Biochemist: The target is a TfoX/Sxy family protein from Paenibacillus sp.

Target sequence: MSYYDERIGAPLRDAVDRLVGDWDGVSRKRMFGCPCYSAGGKIFAIVMSDGLVLTKLPAAEAVRRGSPLPVAPFRTETKNVPSWSKFAVGPDDVAKLAAWIEEGYRAAVAETETGR

Starting binder: SENEEWEEDEEFEKELRRRYGPKYKRSYRRLGAEGRIKMSLEEFMYRFLFLIAALKIAGSDEEAEEFEEEEEEQ

Here is the predicted structure of the unmutated complex.
């Protein structure tokens, strides 16, 4: 089982999708089972069965700014990824993160090369 | 995946599985010997490869390269 089990994680994915799915340039990809939201080819949010990972928000920054929900750096068995914030969030609380999710979206869009 | 807009690049995932096969298996054996693994090799593989793929796509190429180098050193 990957980080995402459809039976467990689908309600959270659907709540995130209601928030970001109509944003300009958002694409939906699954990577090794995990629903990932991208803009300009860059991931900004990843849905897991037990929470939401924002890849454009370092965990220390989320803590300093006062996270409305429990947050920690994303961790695996082999690596800590302090540049990513993992929030313990359920479907009913996604709206509490809306501004931060949008910041990640805008960061991903900004990373898109503007030239040719 | 119930939505037609959800895409999965099976060829990319196959290539990562092939390219990093020795690395994730070596890491699994090492962590298992240390008593730090509580999952199957297949589950570990998905988590390991997810991290590499996500780091590269999120724009964290340096972290992806650091992760690869750490696993090679042993």
């Amino acid at each position: 089982m990957s980080y995402y089990d459809e039976r467990i994680g689908a309600p959270l994915r659907d709540a995130v999708d209601r928030l970001v799915g109509d944003w300009d340039g958002v694409s939906r990809k699954r990577m090794f089972g995990c629903p990932c939201y991208s803009a300009g080819g860059k991931i900004f949010a990843i849905v897991m069965s037990d929470g939401l990972v924002l890849t454009k928000l370092p965990a220390a920054e989320a803590v300093r700014r006062g996270s409305p929900l429990p947050v920690a750096p994303f961790r695996t068995e082999t690596k800590n990824v302090p540049s990513w914030s993992k929030f313990a969030v359920g479907p009913d609380d996604v709206a509490k993160l809306a501004a931060w999710i949008e910041e990640g979206y805008r960061a991903a869009v900004a990373e898109t090369e503007t030239g040719r | 995946s119930e939505n037609e807009e959800w895409e999965e690049d099976e060829e990319f995932e196959k290539e990562l599985r092939r390219r990093y096969g020795p690395k994730y298996k070596r890491s699994y054996r090492r962590l298992g010997a240390e008593g730090r693994i509580k999952m199957s090799l297949e589950e570990f593989m998905y988590r390991f490869l997810f991290l590499i793929a996500a780091l590269k796509i999120a724009g964290s190429d340096e972290e992806a390269e650091e992760f690869e180098e750490e696993e090679e050193e042993q």

Structural biologist: The structures and the effects of every mutation discussed here come from computational prediction, not from measurement.

Biochemist: The first round is A58T, in the binder's second helix. What does it do?

Structural biologist: It is expected to make little difference. Alanine rests on the target's T55 and makes a backbone hydrogen bond to K56. Threonine keeps both and also reaches I43 and W84, while the binder's E63 loses its hydrogen bond to the target's S83. A small branched side chain seems to fit, but the starting design remains the incumbent.

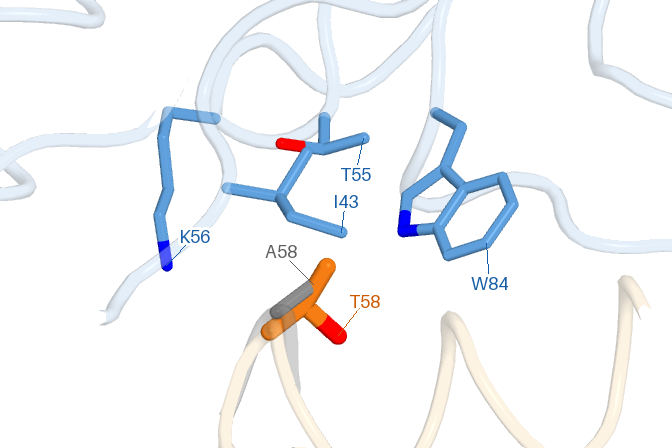
A58T beside target residues I43, T55, K56 and W84, with the old side chain gray, the new one orange and the target's residues blue. These views use one predicted model apiece and draw its polar contacts as dashes; the text counts only contacts that most of the models share.

Biochemist: What about Y46R/I57L, in the same helix?

Structural biologist: That pair is expected to help, and it becomes the incumbent. Tyrosine 46 lies against the target's S2 and F32; arginine gives up S2 but stays on F32 and hydrogen-bonds to its backbone. Leucine 57 covers the target's M31 and I43 as isoleucine does, and adds a backbone-to-backbone hydrogen bond with I43. Each adds a polar link beside nonpolar packing, so either could be responsible.

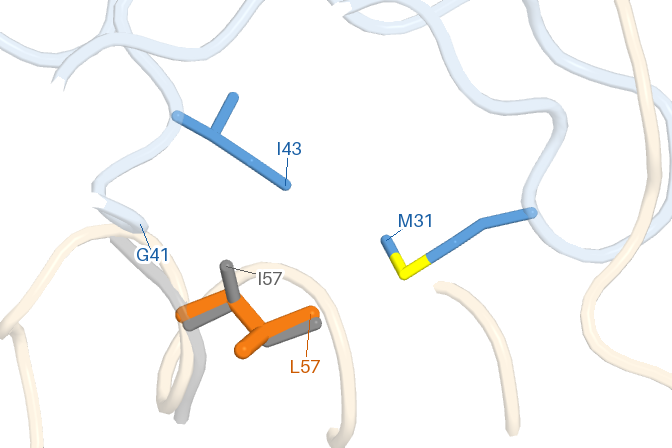
I57L with target residues M31, G41 and I43.

Biochemist: Next comes E13L/G59P, in the first helix and the loop after the second.

Structural biologist: This is expected to hurt badly. Leucine 13 still touches the target's F32, but cannot make glutamate's hydrogen bond to that backbone, and the binder's L16 leaves F32. Glycine 59 only grazes the target's K42; proline leans on K56, and the binder's A58 loses its hydrogen bond there. Proline's rigidity may distort the turn, though the lost bond at 13 could matter as much.

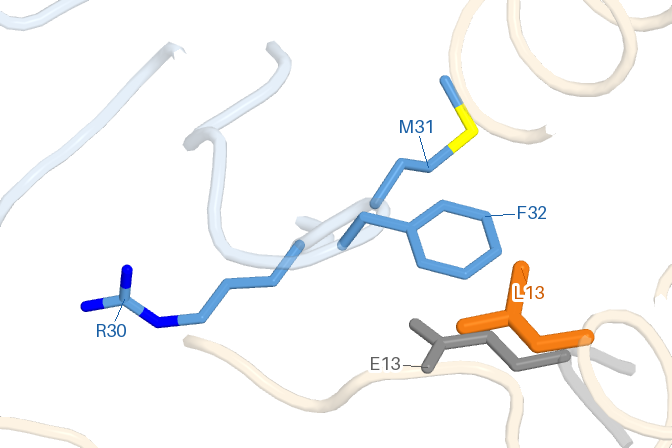
E13L with target residues R30, M31 and F32.

Biochemist: And E63A, in the third helix?

Structural biologist: No real change is predicted, so the incumbent stays. Alanine cannot keep glutamate's hydrogen bond to the target's S83. The binder's S60 picks up one to the target's W84, while A58 slips off that ring. The S83 bond looks dispensable or replaceable.

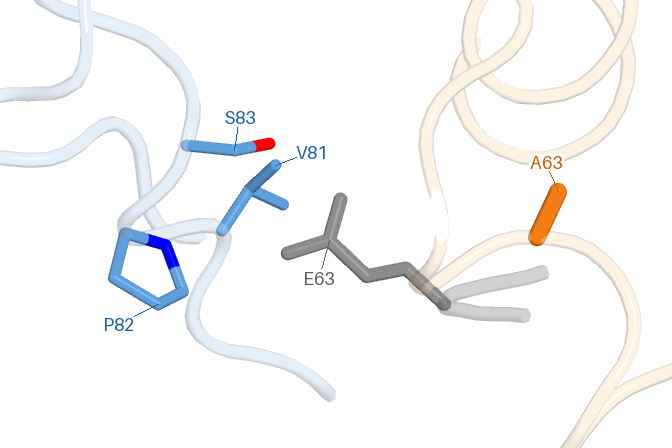
E63A with target residues V81, P82 and S83.

Biochemist: How does E70G fare, farther along that helix?

Structural biologist: It comes out about level and is not kept. Glutamate's salt bridge to the target's K79 disappears, and glycine makes no lasting contact. Charge pairs exposed to water often contribute little, which may be the case here.

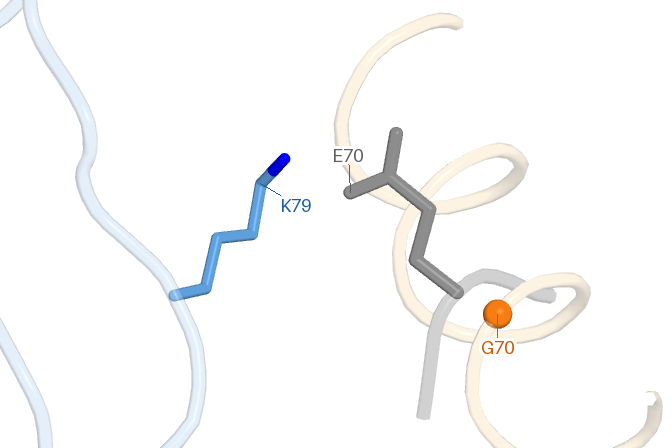
E70G with target residue K79.

Biochemist: Then R46F/F67L, in the second and third helices?

Structural biologist: Together they are expected to hurt. Phenylalanine 46 sits against the target's S2 and F32, much like the original tyrosine, and lacks arginine's hydrogen bond to the F32 backbone. Leucine 67 loses the contact that the larger ring makes with the target's K79. Both losses are plausible causes.

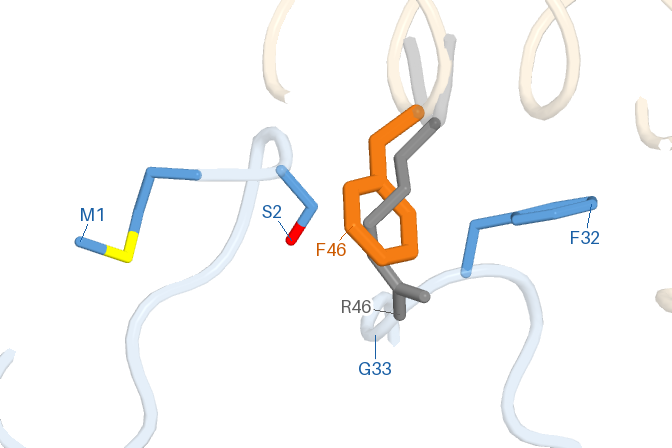
R46F with target residues M1, S2, F32 and G33.

Biochemist: What happens with W6T/L57Q, in the opening loop and second helix?

Structural biologist: The predicted effect is about neutral, and the incumbent stands. Tryptophan 6 spreads across the target's R13, R28 to R30 and P35 to Y37, and threonine holds none of that. Glutamine 57 preserves leucine's contacts and adds a hydrogen bond to the target's K29. That might compensate, or the tryptophan may matter less than its footprint suggests.

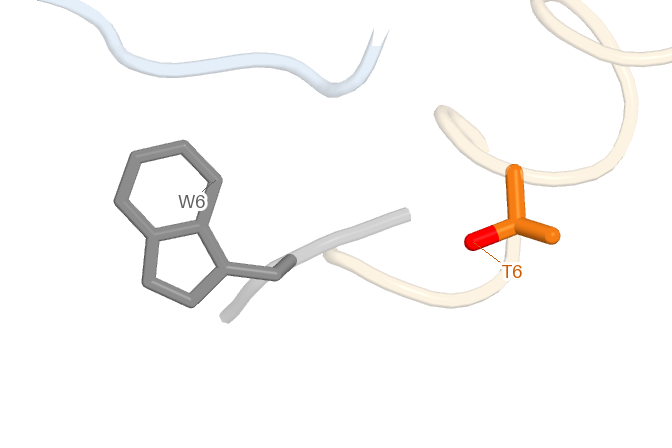
W6T, with the old binder laid onto the new pose and no target residue near enough to draw.

Biochemist: And R30I/E43D, in the first and second helices?

Structural biologist: These are expected neither to help nor to hurt, and are not kept. The binder's position 30 has no steady contact with either side chain. Aspartate 43 stays against the target's M1, like glutamate, and adds a hydrogen bond to its backbone. Elsewhere, gains and losses may cancel: the binder's E7 bonds to the target's R28, for instance, while E8 lets go of G33.

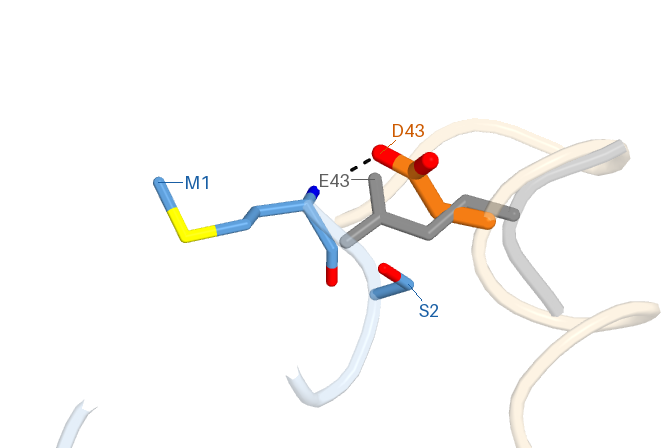
E43D with target residues M1 and S2.

Biochemist: Now R17M/A53G, also in the first and second helices.

Structural biologist: The prediction is that they help, giving a new incumbent. Arginine 17 has no stable contact, whereas methionine brings a flexible, nonpolar chain onto the target's F32. Glycine 53 gives up most of alanine's contact with the target's M31, and the binder's D9 gains a backbone hydrogen bond with the target's R30. Better cover for F32 is one possible explanation, but neither mutation appears alone.

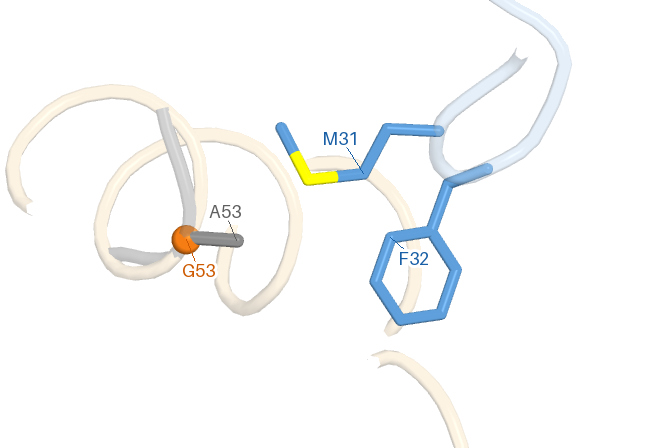
A53G with target residues M31 and F32.

Biochemist: What of S27K/L31Q, both in the first helix?

Structural biologist: They are expected to hurt severely, and the binder can no longer be placed on the target with confidence. In the incumbent, serine 27 just brushes the target's T78, and leucine 31 brushes E77 and T78. Such light contacts don't explain the result. A long charged residue and a polar replacement for leucine might upset the binder's own packing.

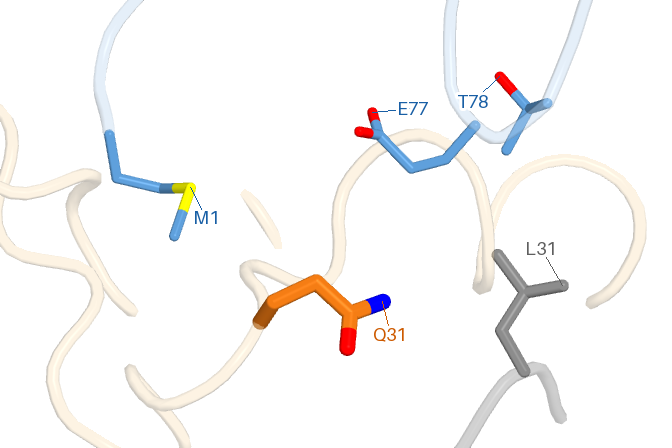
L31Q laid onto the earlier design's pose, with target residues M1, E77 and T78.

Biochemist: Back at position 63, what does E63D do?

Structural biologist: Essentially nothing, by the prediction, so the incumbent is unchanged. The shorter acid still hydrogen-bonds to the target's S83, although the binder's L51 comes off the target's W84. With alanine also tolerated, position 63 appears undemanding.

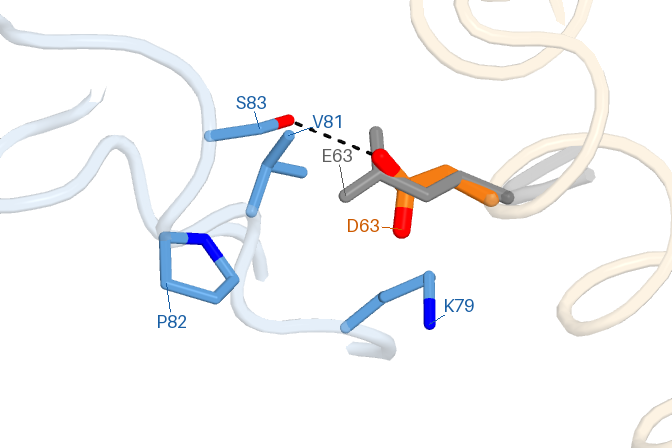
E63D with target residues K79, V81, P82 and S83.

Biochemist: And W6Y on its own?

Structural biologist: That one is expected to hurt. Tyrosine barely reaches the target's R28, giving up tryptophan's broad patch and its backbone hydrogen bond to the target's R30. This suggests that being aromatic is not enough. Still, threonine loses the patch without a penalty when paired with L57Q in an earlier incumbent, so the cost seems to depend on context.

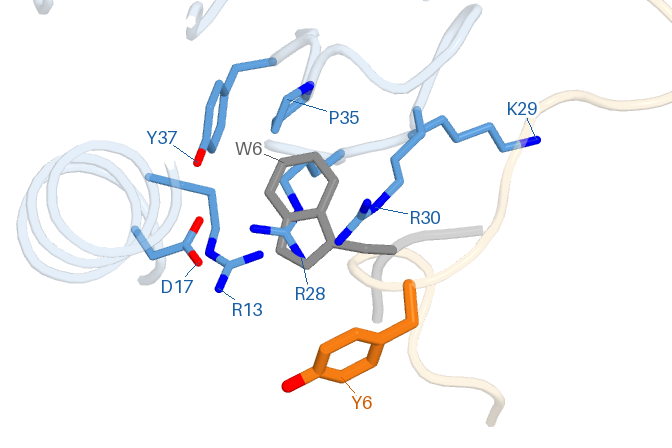
W6Y with target residues R13, D17, R28, K29, R30, P35 and Y37.

Biochemist: How about L55Y/E70L, in the second and third helices?

Structural biologist: The pair is predicted to hurt. Tyrosine 55 keeps leucine's contact with the target's W84 and extends to V81, but the binder's L51 and A58 lose the target's F74 and T55, respectively. Position 70 only skims the target's K79, before and after. Since glycine is tolerated at 70, I suspect the bulky ring displaces its neighbours, though that is not isolated.

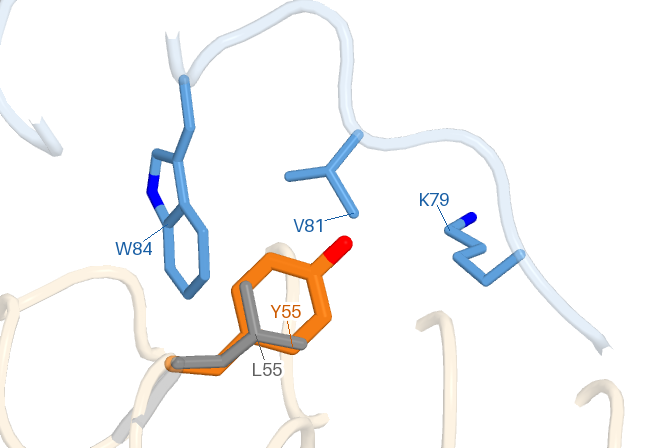
L55Y with target residues K79, V81 and W84.

Biochemist: What does E13Q do in the first helix?

Structural biologist: It should leave things about as they are, and is not adopted. Glutamine keeps both the packing on the target's F32 and the hydrogen bond to its backbone, while the binder's R36 gains a bond to the backbone of the target's E77. The negative charge at 13 seems unnecessary.

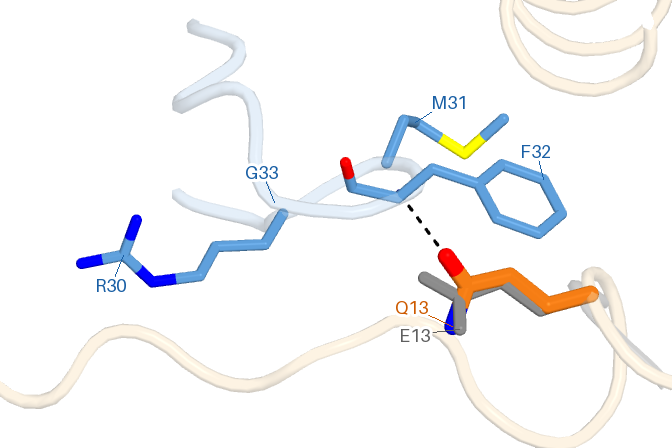
E13Q with target residues R30, M31, F32 and G33.

Biochemist: Next is F44R/A58M, both in the second helix.

Structural biologist: Expect these to hurt a great deal. Phenylalanine 44 lies on the target's T78, and arginine makes no steady contact. Methionine 58 retains alanine's contacts with the target's T55, K56 and W84, but the binder's M17 leaves the target's F32 and L51 shifts from F74 to V81. Either charge in a nonpolar spot or extra bulk at 58 could unsettle the helix.

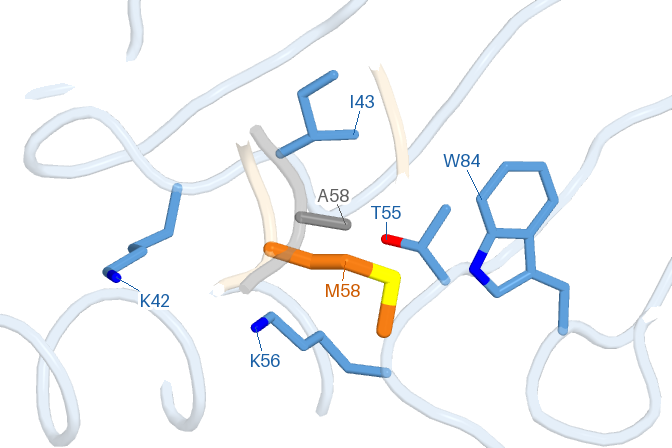
A58M with target residues K42, I43, T55, K56 and W84.

Biochemist: And L31Y/A58F, in the first and second helices?

Structural biologist: Here the expected harm is large. Tyrosine 31 presses on the target's T78, which leucine only brushes. Phenylalanine 58 abandons alanine's site for the target's G41, K42 and I43, losing the K56 hydrogen bond. Next door, the binder's L57 loses the target's M31 and its backbone bond with I43. The ring at 58 looks too big, although position 31 may share the blame.

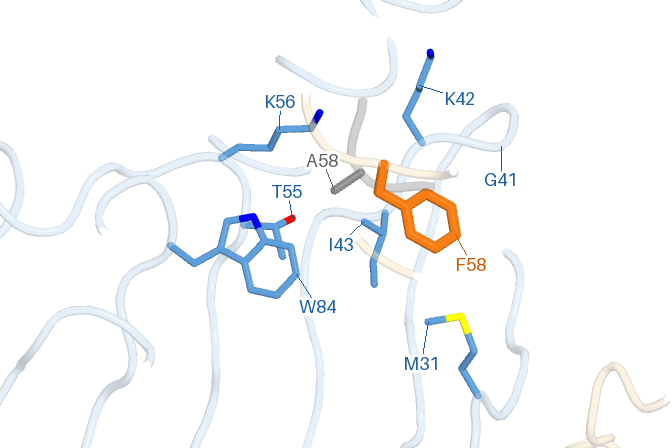
A58F with target residues M31, G41, K42, I43, T55, K56 and W84.

Biochemist: What about K23L, in the first helix?

Structural biologist: It is expected to help, and this design takes over as the incumbent. Neither lysine nor leucine makes steady contact with the target. The binder's F67 gains the target's T78, while M17 loses F32 and L51 loses F74, so the contacts offer no clear explanation. Leucine may stabilize the binder's helices or alter how they sit together.

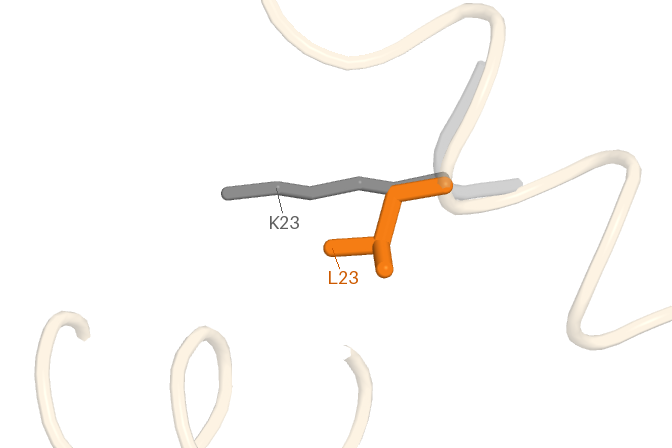
K23L, with no target residue near enough to draw.

Biochemist: Then W6S/F67L, in the opening loop and third helix?

Structural biologist: That combination is expected to hurt. Serine loses tryptophan's whole patch, and the loop rearranges: the binder's E7 and E8 release the target's R30, while D9 makes new contacts there. Leucine 67 keeps the target's K79 but not T78. Both pairs containing F67L fare worse, which casts suspicion on it without singling it out.

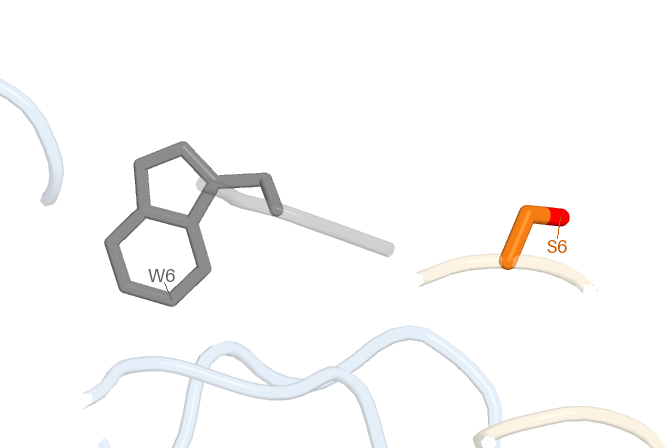
W6S, with the old binder laid onto the new pose and no target residue near enough to draw.

Biochemist: And E13Q again, now with L23 present?

Structural biologist: Once more no appreciable change is expected, and the incumbent stays. Glutamine reproduces glutamate's packing and hydrogen bond at the target's F32, though the binder's M39 drifts off the target's M1. Acid and amide appear interchangeable here.

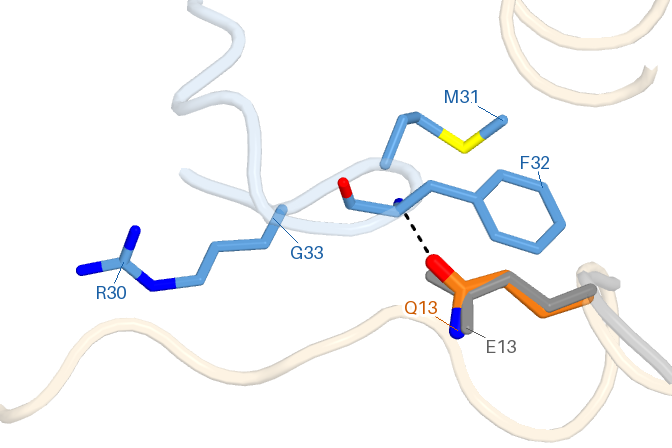
E13Q with target residues R30, M31, F32 and G33.

Biochemist: Which design is best overall?

Structural biologist: The one carrying R17M/K23L/Y46R/A53G/I57L. It is predicted to be far better than the start, with a confidently modelled interface.

Final binder: SENEEWEEDEEFEKELMRRYGPLYKRSYRRLGAEGRIKMSLEEFMRRFLFLIGALKLAGSDEEAEEFEEEEEEQ

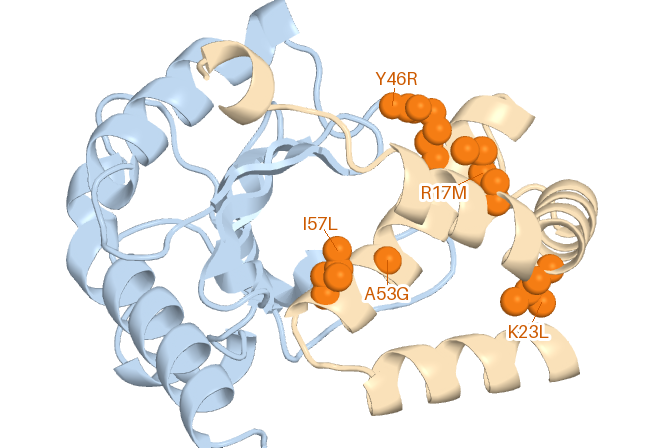
The whole final complex, with the target pale blue, the binder pale orange and the side chains that differ from the start as orange spheres.

Biochemist: So what does this target want from a binder?

Structural biologist: The predictions favor a largely nonpolar face on the second helix, edged with hydrogen bonds to the target's backbone. The binder's F50 sits among the target's Y3, M31, F32, C34, I46, M48 and F74; L51, A54 and L55 cover W84; and R47 pairs with E77. Of these, only 55 is varied, so the others' importance is inferred from structure.

The target's F32 is surrounded by the binder's L16, L49, E13 and R46. At 13 and 46, the favored side chains both pack against it and hydrogen-bond to its backbone: glutamate or glutamine at 13, arginine at 46. The predictions also favor leucine or perhaps glutamine at 57, a small residue at 58, tryptophan over tyrosine at 6, phenylalanine at 44 and 67, and leucine at 23, away from the interface. M17 and G53 are supported only as a pair, and the acids at 63 and 70 look optional.

Biochemist: And what should a designer avoid?

Structural biologist: The predictions argue against bulk at 55 or 58, proline at 59, lysine at 27, arginine at 44, replacing L31, and losing the hydrogen-bonding side chains at 13 and 46. All those warnings come from paired mutations, so each is provisional.